Side-chain changes in a minibinder against a SnoaL-like domain-containing protein

The starting design is a 67-residue helical minibinder that rests its second and third helices against the target, a SnoaL-like domain-containing protein. All structures and binding outcomes here are computed rather than measured.

Target sequence: MRRGGCAANIAVVRRLFEAIETRGDPKDFAARWAAYVEMYDPDVVIHEAFGLPCGGDYSGDDAVARHAQAFNAAWQGLQSINDRSLEPRFLADGDHVIVLWRQKGTSADGEVFDMPAVSVYQMKDGRIIDARMFHFDTAAVIGFLKRASRLVSAES

Starting design: MAERYTEEELEELAEEHLDEVGASEFFPDPAGMRRLRRIFVRRAKERGVESAKKLIRQIIEALRARR

The two are predicted to dock like this:
């Protein structure tokens, strides 16, 4: 009898979001990174909102690493521990999991950013084969990142 | 034809590669090293040993870059 369906798929994506949120011991970063990488199918395509500095489609053997590197570069220094509570809620239908969550950041001058976001994950054999991220207002995300980047250049 | 490896051969190749890249520096807990071996073997079965080596190098290089 085949196991799985929506509950199993939600469990995988919940673990993904737990890995994204830095709630554990800081010394566990390597284990969390390895676990994060393991959650993706080798044929995965990651679709980050196009207009962002980290925007675009990521495919190929290094898609997960390239996307994570680009995201980290775009959000460097802007996500304190309080900004990493993403508040995810999970819905599933068929081989898809939809996550309602919040993209958060805090700039060097104290501007607080908090934007509703939706991620859509297609699952295959317990791994993510397609990931697509949406923001309620991508222009606002772009604006925040540009303002925050100028502060880093001016201060450093 | 692509070469085939037994499960035992893939585990040996994984251990050799993890030693070559110095993976134990970042994973002092045996559970972490077991996960890396599993990642290697799974990718090697799906895409071949060279793809598995590339994936492991990418994992380790990302960890080195954070130092």
């Amino acid at each position: 009898m085949r196991r799985g369906g929506c509950a199993a798929n939600i469990a995988v994506v919940r673990r993904l979001f737990e890995a994204i949120e830095t709630r554990g011991d800081p010394k566990d970063f390597a284990a969390r990174w390895a676990a994060y990488v393991e959650m993706y199918d080798p044929d995965v395509v990651i679709h980050e909102a196009f207009g962002l500095p980290c925007g675009g489609d990521y495919s190929g053997d290094d898609a997960v690493a390239r996307h994570a590197q680009a995201f980290n570069a775009a959000w460097q220094g802007l996500q304190s521990i309080n900004d990493r509570s993403l508040e995810p809620r999970f819905l599933a239908d068929g081989d898809h999991v939809i996550v309602l969550w919040r993209q958060k950041g805090t700039s060097a001058d104290g501007e607080v950013f908090d934007m509703p976001a939706v991620s859509v994950y297609q699952m295959k054999d317990g791994r993510i084969i397609d990931a697509r991220m949406f923001h309620f207002d991508t222009a606002a995300v772009i604006g925040f990142l540009k303002r925050a980047s100028r502060l880093v250049s001016a201060e450093s | 034809m692509a070469e085939r490896y037994t499960e035992e051969e893939l585990e040996e190749l994984a251990e050799e590669h993890l030693d070559e890249v110095g993976a134990s520096e970042f994973f002092p807990d045996p559970a972490g090293m077991r996960r890396l071996r599993r990642i290697f073997v799974r990718r090697a079965k799906e895409r071949g040993v060279e793809s598995a080596k590339k994936l492991i190098r990418q994992i380790i290089e990302a960890l080195r870059a954070r130092r």

Target residues are always marked as such; all others are the binder's. Helix 2 makes salt bridges: Arg35 and Arg38 with target Glu38, Glu46 with target Arg127, and Arg47 with target Asp43 and Asp61. On helix 3, Leu55, Ile59, Ala62, Leu63 and Arg66 cover a hydrophobic patch formed by target Phe29, Ala30, Trp33 and Val37, while Ser51 and Gln58 meet target Asp61 and Asp62. Phe27, in a loop, lies against target Ala30 and Ala34.

1. Predicted affinity after Ile60→Val and Ala62→Ser is about unchanged. Both sit on helix 3, where position 60 makes no lasting target contact with either side chain. Serine lies against target Trp33 as alanine does, suggesting that either small residue fits. The starting design remains the working design.

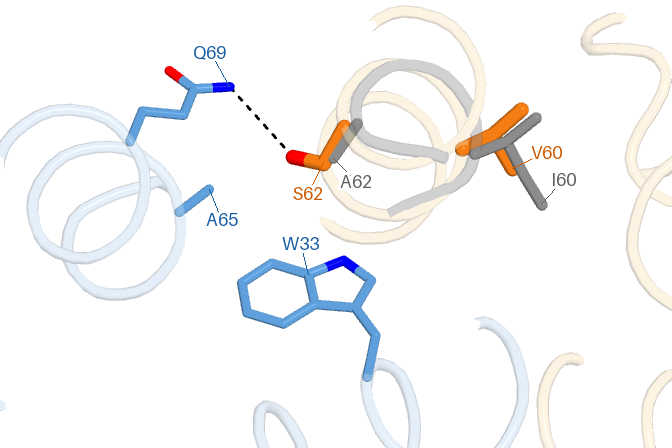
Ala62→Ser and Ile60→Val with target Trp33, Ala65 and Gln69, showing old side chains in gray, new ones in orange and target residues in blue. Each close-up shows one of several predicted models, with close polar atoms joined by dashes; a bond that most other predictions lack is treated as absent in the text.

2. Swapped into the working design, Arg47→Lys, Gln58→Asn and Ala62→Ser boost predicted binding. On helix 2, Lys47 keeps the salt bridge to target Asp43 but lacks arginine's bridge to target Asp61. On helix 3, Ser62 stays against target Trp33, while Asn58 still touches target Asp62 and adds a hydrogen bond to the backbone of target Asp61. The shorter amide may suit this loop better, though its effect is not isolated. All three changes are carried forward.

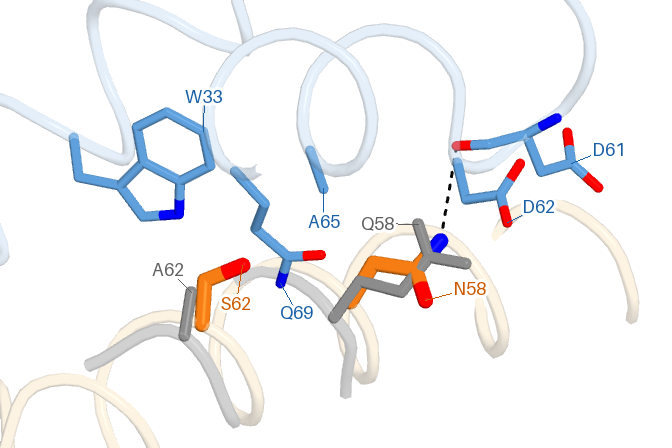
Gln58→Asn and Ala62→Ser with target Trp33, Asp61 and Asp62.

3. As a result of Arg37→Val and Val41→Lys, predicted affinity rises. Neither helix 2 position holds a contact with the target before or after, so the contacts do not explain the gain. Both changes join the working design.

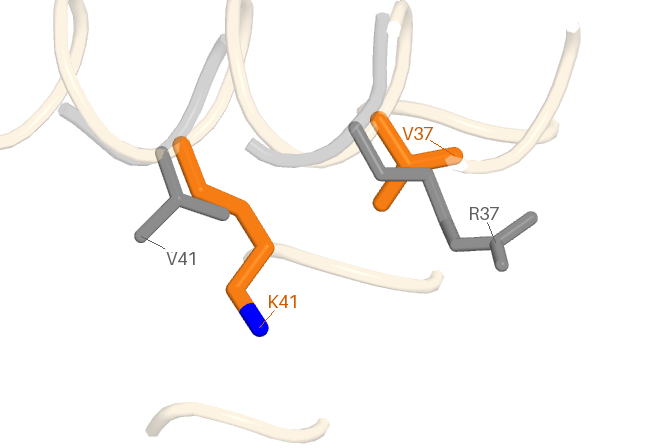
Arg37→Val and Val41→Lys, with no target residue near enough to draw.

4. The mutant with Ser62→Trp and Arg66→Glu is predicted to lower affinity sharply. On helix 3, tryptophan reaches beyond target Trp33 to target Phe29, Ala68, Gln69 and Asn72. Glu66 stays on target Phe29 but lacks arginine's hydrogen bond to the backbone of target Arg23, and Asn58 also loses its hydrogen bond. The bulky ring may shift the helix despite touching more of the target, or the charge reversal may be responsible. Neither change is kept.

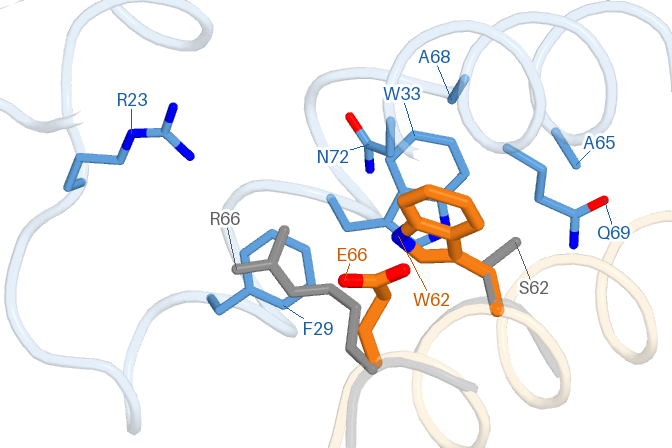
Ser62→Trp and Arg66→Glu with target Arg23, Phe29, Trp33 and neighboring residues.

5. Modelled affinity after Ser51→Val, Lys54→Leu and Ser62→Ala, all on helix 3, is reduced. Valine touches target Asp61 but cannot make serine's hydrogen bond, and leucine only grazes the same aspartate, against which lysine rests. Ala62 still meets target Trp33, while Asn58 lets go of target Asp61 and Asp62. Nonpolar side chains at 51 and 54 probably suit this acidic loop poorly, and the mutant is set aside.

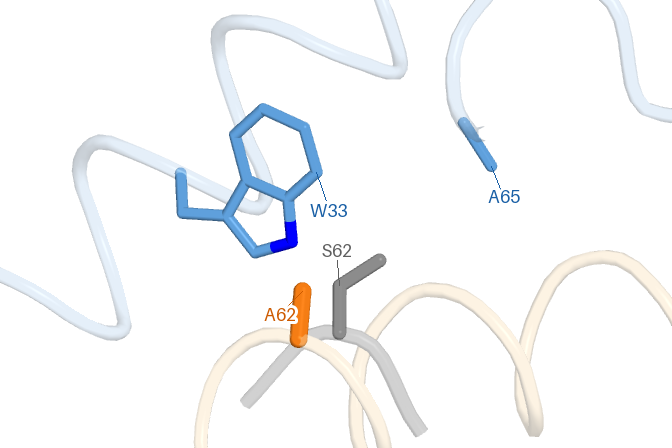
Ser62→Ala with target Trp33 and Ala65.

6. Introduced into the working design, Glu46→Arg greatly impairs predicted binding. This helix 2 residue trades its salt bridge with target Arg127 for bridges to target Asp41 and Asp43, and comes close to the positive target Lys124. Asn58 again loses its hold. New salt bridges need not mean a better interface: glutamate may be valuable because it offsets the positive charge where Arg42 approaches target Arg127. Glu46 stays.

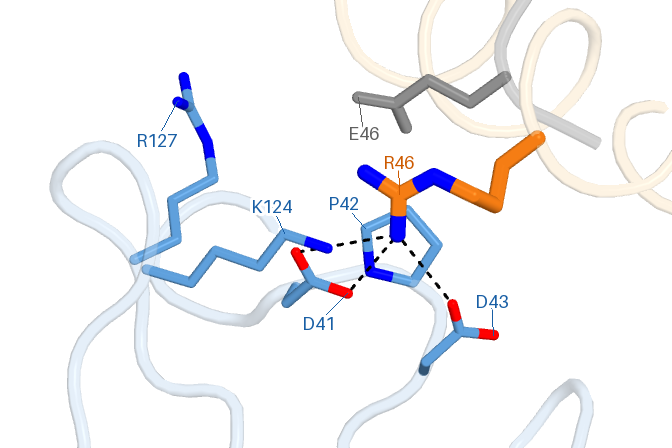
Glu46→Arg with target Asp41, Pro42, Asp43, Lys124 and Arg127.

7. With Arg43→Ile, Glu46→Arg and Leu55→Lys, much of the predicted affinity is lost. The mutant cannot be placed reliably on the target, so its contacts are unknown. In the working design, Arg43 and Glu46 on helix 2 pair with target Asp61 and Arg127, and Leu55 on helix 3 brushes target Val37 and Asp61. Glu46→Arg is damaging alone and could account for the result. No change is kept.

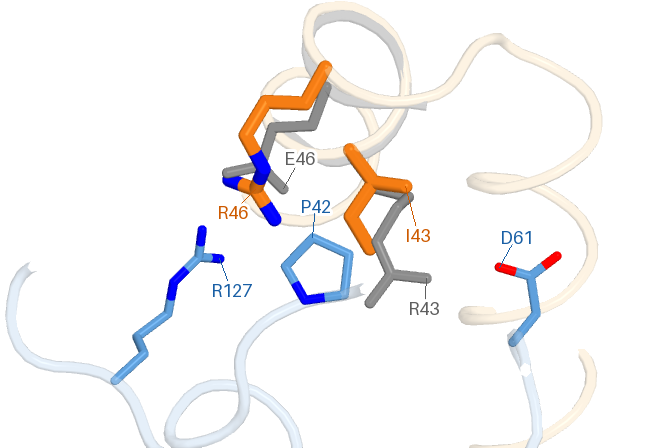
Glu46→Arg and Arg43→Ile overlaid on the earlier design's pose, with target Pro42, Asp61 and Arg127.

8. The mutant carrying Arg42→Ile, Lys47→Arg and Leu63→Gln is computed to be strongly affinity-lowering. It has no dependable bound arrangement. Beforehand, Arg42 lies against target Arg127, Lys47 pairs with target Asp43, and Leu63 on helix 3 nestles among target Phe29, Ala30 and Trp33. A polar amide in that hydrophobic patch is a plausible cause, though the helix 2 changes may contribute. The working design stands.

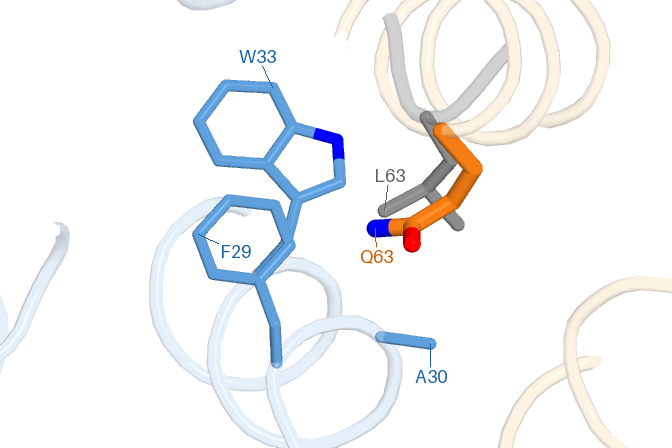
Leu63→Gln overlaid on the earlier design's pose, with target Phe29, Ala30 and Trp33.

9. Expected affinity after Arg35→Ile is reduced. Arginine on helix 2 touches target Ala35 and forms a salt bridge with target Glu38, whereas the shorter, uncharged isoleucine holds no contact. Arg42 picks up a bridge to that glutamate, apparently without making up the loss. Reach and positive charge both seem useful here, and Arg35 stays.

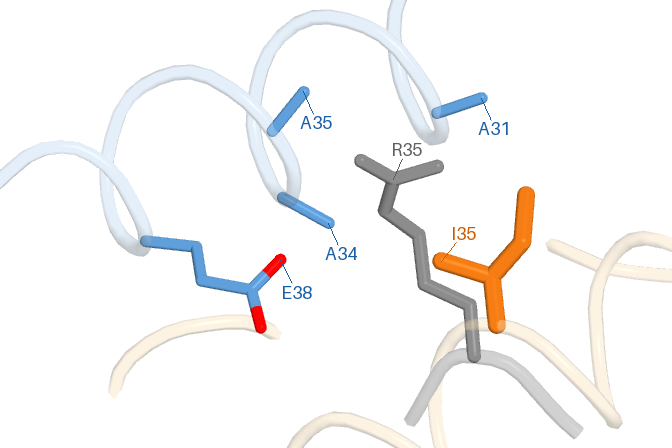
Arg35→Ile with target Ala31, Ala34, Ala35 and Glu38.

10. Placed in the working design, Lys47→Gly and Arg66→Glu severely impair predicted binding. No trustworthy placement emerges. Glycine removes the side chain that meets target Pro42 and Asp43 and may loosen helix 2, while glutamate cannot donate arginine's hydrogen bond to the backbone of target Arg23. Arg66→Glu also appears in mutant 4, which casts suspicion on it without isolating it. Both changes are dropped.

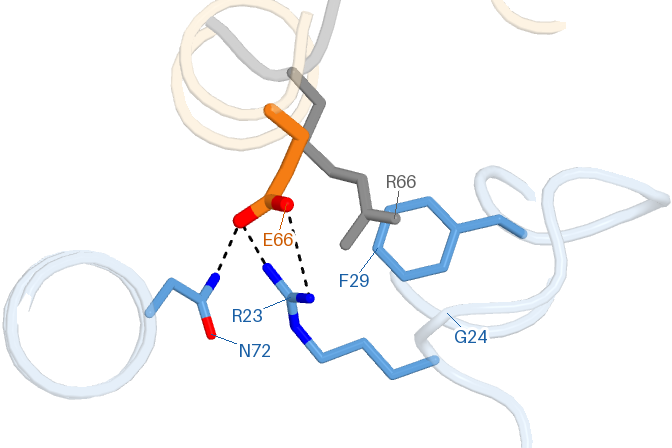
Arg66→Glu with target Arg23, Gly24, Phe29 and Asn72.

11. As a result of Arg38→Tyr and Ser51→His, predicted affinity is neither clearly gained nor lost. On helix 2, tyrosine lies against target Glu38 in place of a salt bridge. On helix 3, histidine preserves the hydrogen bond to target Asp61 and also leans on it, suggesting that position 51 accepts a larger polar group. The changes could also offset each other, and neither is adopted.

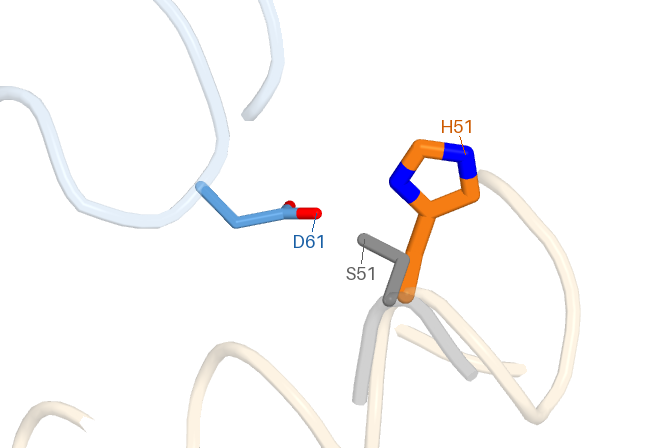
Ser51→His with target Asp61.

12. The mutant with Lys47→Arg, Leu55→Gln and Ser62→Ala is predicted to bind far more weakly. Arg47 keeps the bridge to target Asp43 but loses lysine's contact with target Pro42. Gln55, like leucine, only skims target Val37, and Ala62 remains on target Trp33. These small differences do not explain so large a drop. The working design is retained.

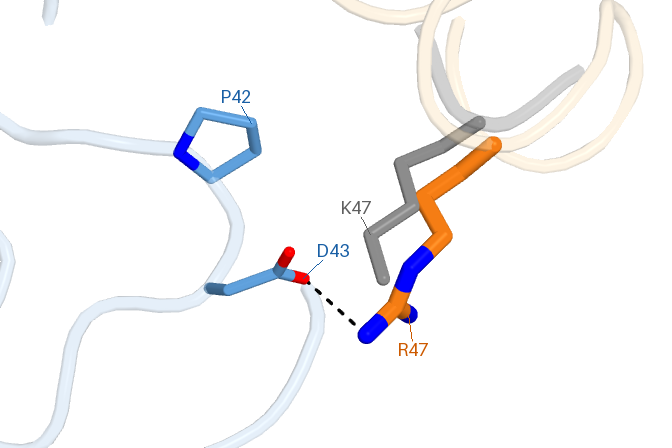
Lys47→Arg with target Pro42 and Asp43.

13. Computed affinity after Lys54→Arg is improved. Lysine on helix 3 simply rests against target Asp61, whereas arginine also forms a salt bridge with it. Since the charge is the same, the gain probably comes from the longer reach and broader hydrogen-bonding edge of the guanidinium group. The change is carried forward.

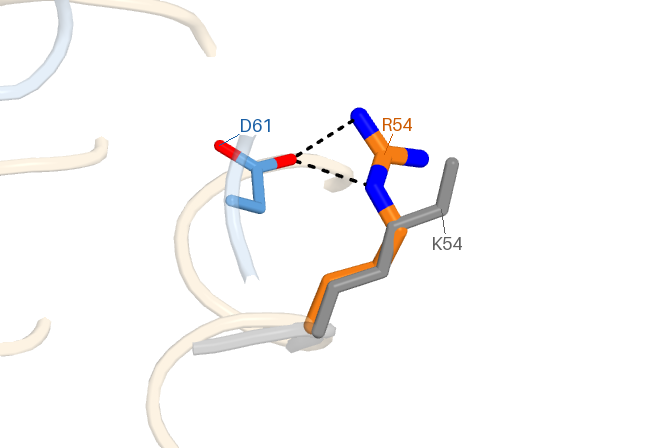
Lys54→Arg with target Asp61.

14. Swapped into the working design, Ser24→Ala, Leu55→Ala and Arg66→Met weaken predicted binding. Loop position 24 has no stable target contact either way. On helix 3, Ala55 loses leucine's light touch on target Val37 and Asp61. Met66 gives up the hydrogen bond to target Arg23 but lies against target Trp33 as well as target Phe29. This mutant alone cannot separate the effects, and it is not kept.

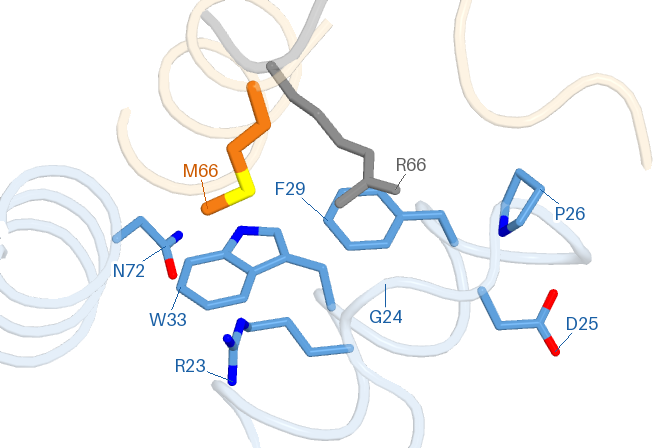
Arg66→Met with target Arg23, Phe29, Trp33 and neighboring residues.

15. With Glu7→Arg and Arg66→Met, predicted affinity holds about level. Position 7 on helix 1 makes no lasting target contact in either form. Met66 again meets target Phe29 and Trp33, and its flexible, sulfur-containing side chain may suit those rings well enough to offset the lost hydrogen bond. The working design stays as it is.

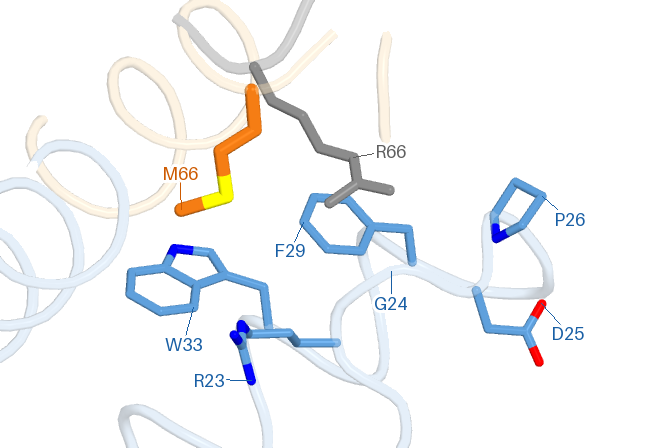
Arg66→Met with target Arg23 through Pro26, Phe29 and Trp33.

16. The mutant with Pro30→Ala and Arg66→Met is modelled as roughly affinity-preserving. Position 30 on helix 2 engages no target residue steadily, before or after, and Met66 makes the same trade as before. Methionine again appears tolerated, so the loss in mutant 14 more likely comes from Leu55→Ala or Ser24→Ala. Neither change is adopted.

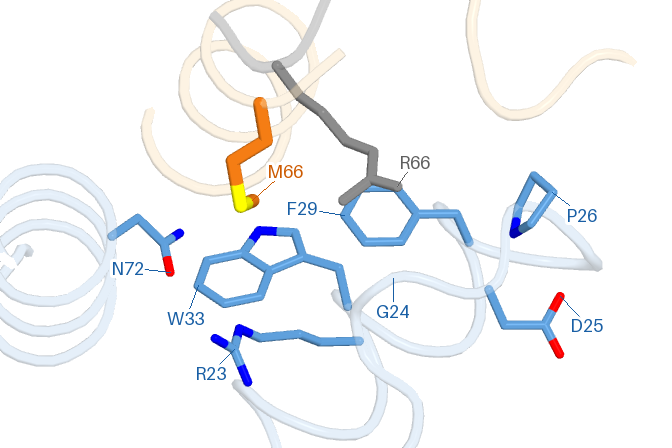
Arg66→Met with target residues including Arg23, Phe29, Trp33 and Asn72.

The best design overall is mutant 13, which is predicted to bind far better than the start. It carries Arg37→Val, Val41→Lys, Arg47→Lys, Lys54→Arg, Gln58→Asn and Ala62→Ser.

Final design: MAERYTEEELEELAEEHLDEVGASEFFPDPAGMRRLVRIFKRRAKEKGVESAKRLIRNIIESLRARR

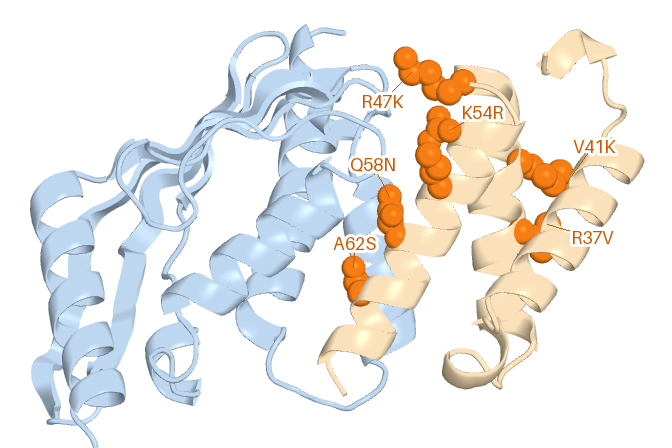
The whole final complex, with the target in pale blue, the binder in pale orange and side chains that differ from the start as orange spheres.

For this target, the predictions favor long positive side chains facing its acidic residues: Arg35 at target Glu38, Lys47 at target Asp43, and Arg43 and Arg54 at target Asp61. Position 46 calls for the opposite charge, a glutamate facing target Arg127. Single changes support the choices at 35, 46 and 54, while the rest is inferred from contacts and combined changes. Hydrogen-bonding side chains at 51 and 58 appear to suit the loop around target Asp61, and Val37 with Lys41 is favored as a pair for reasons the contacts leave open.

Over the target's hydrophobic patch, the predictions favor keeping Phe27, Ile59 and Leu63, with Leu55 at the edge, a small residue at 62, and arginine or methionine at 66. They argue most directly against arginine at 46 and isoleucine at 35. With less certainty, they also disfavor glycine at 47, nonpolar residues at 51 and 54, small or polar replacements at 55, tryptophan at 62, glutamine at 63 and glutamate at 66.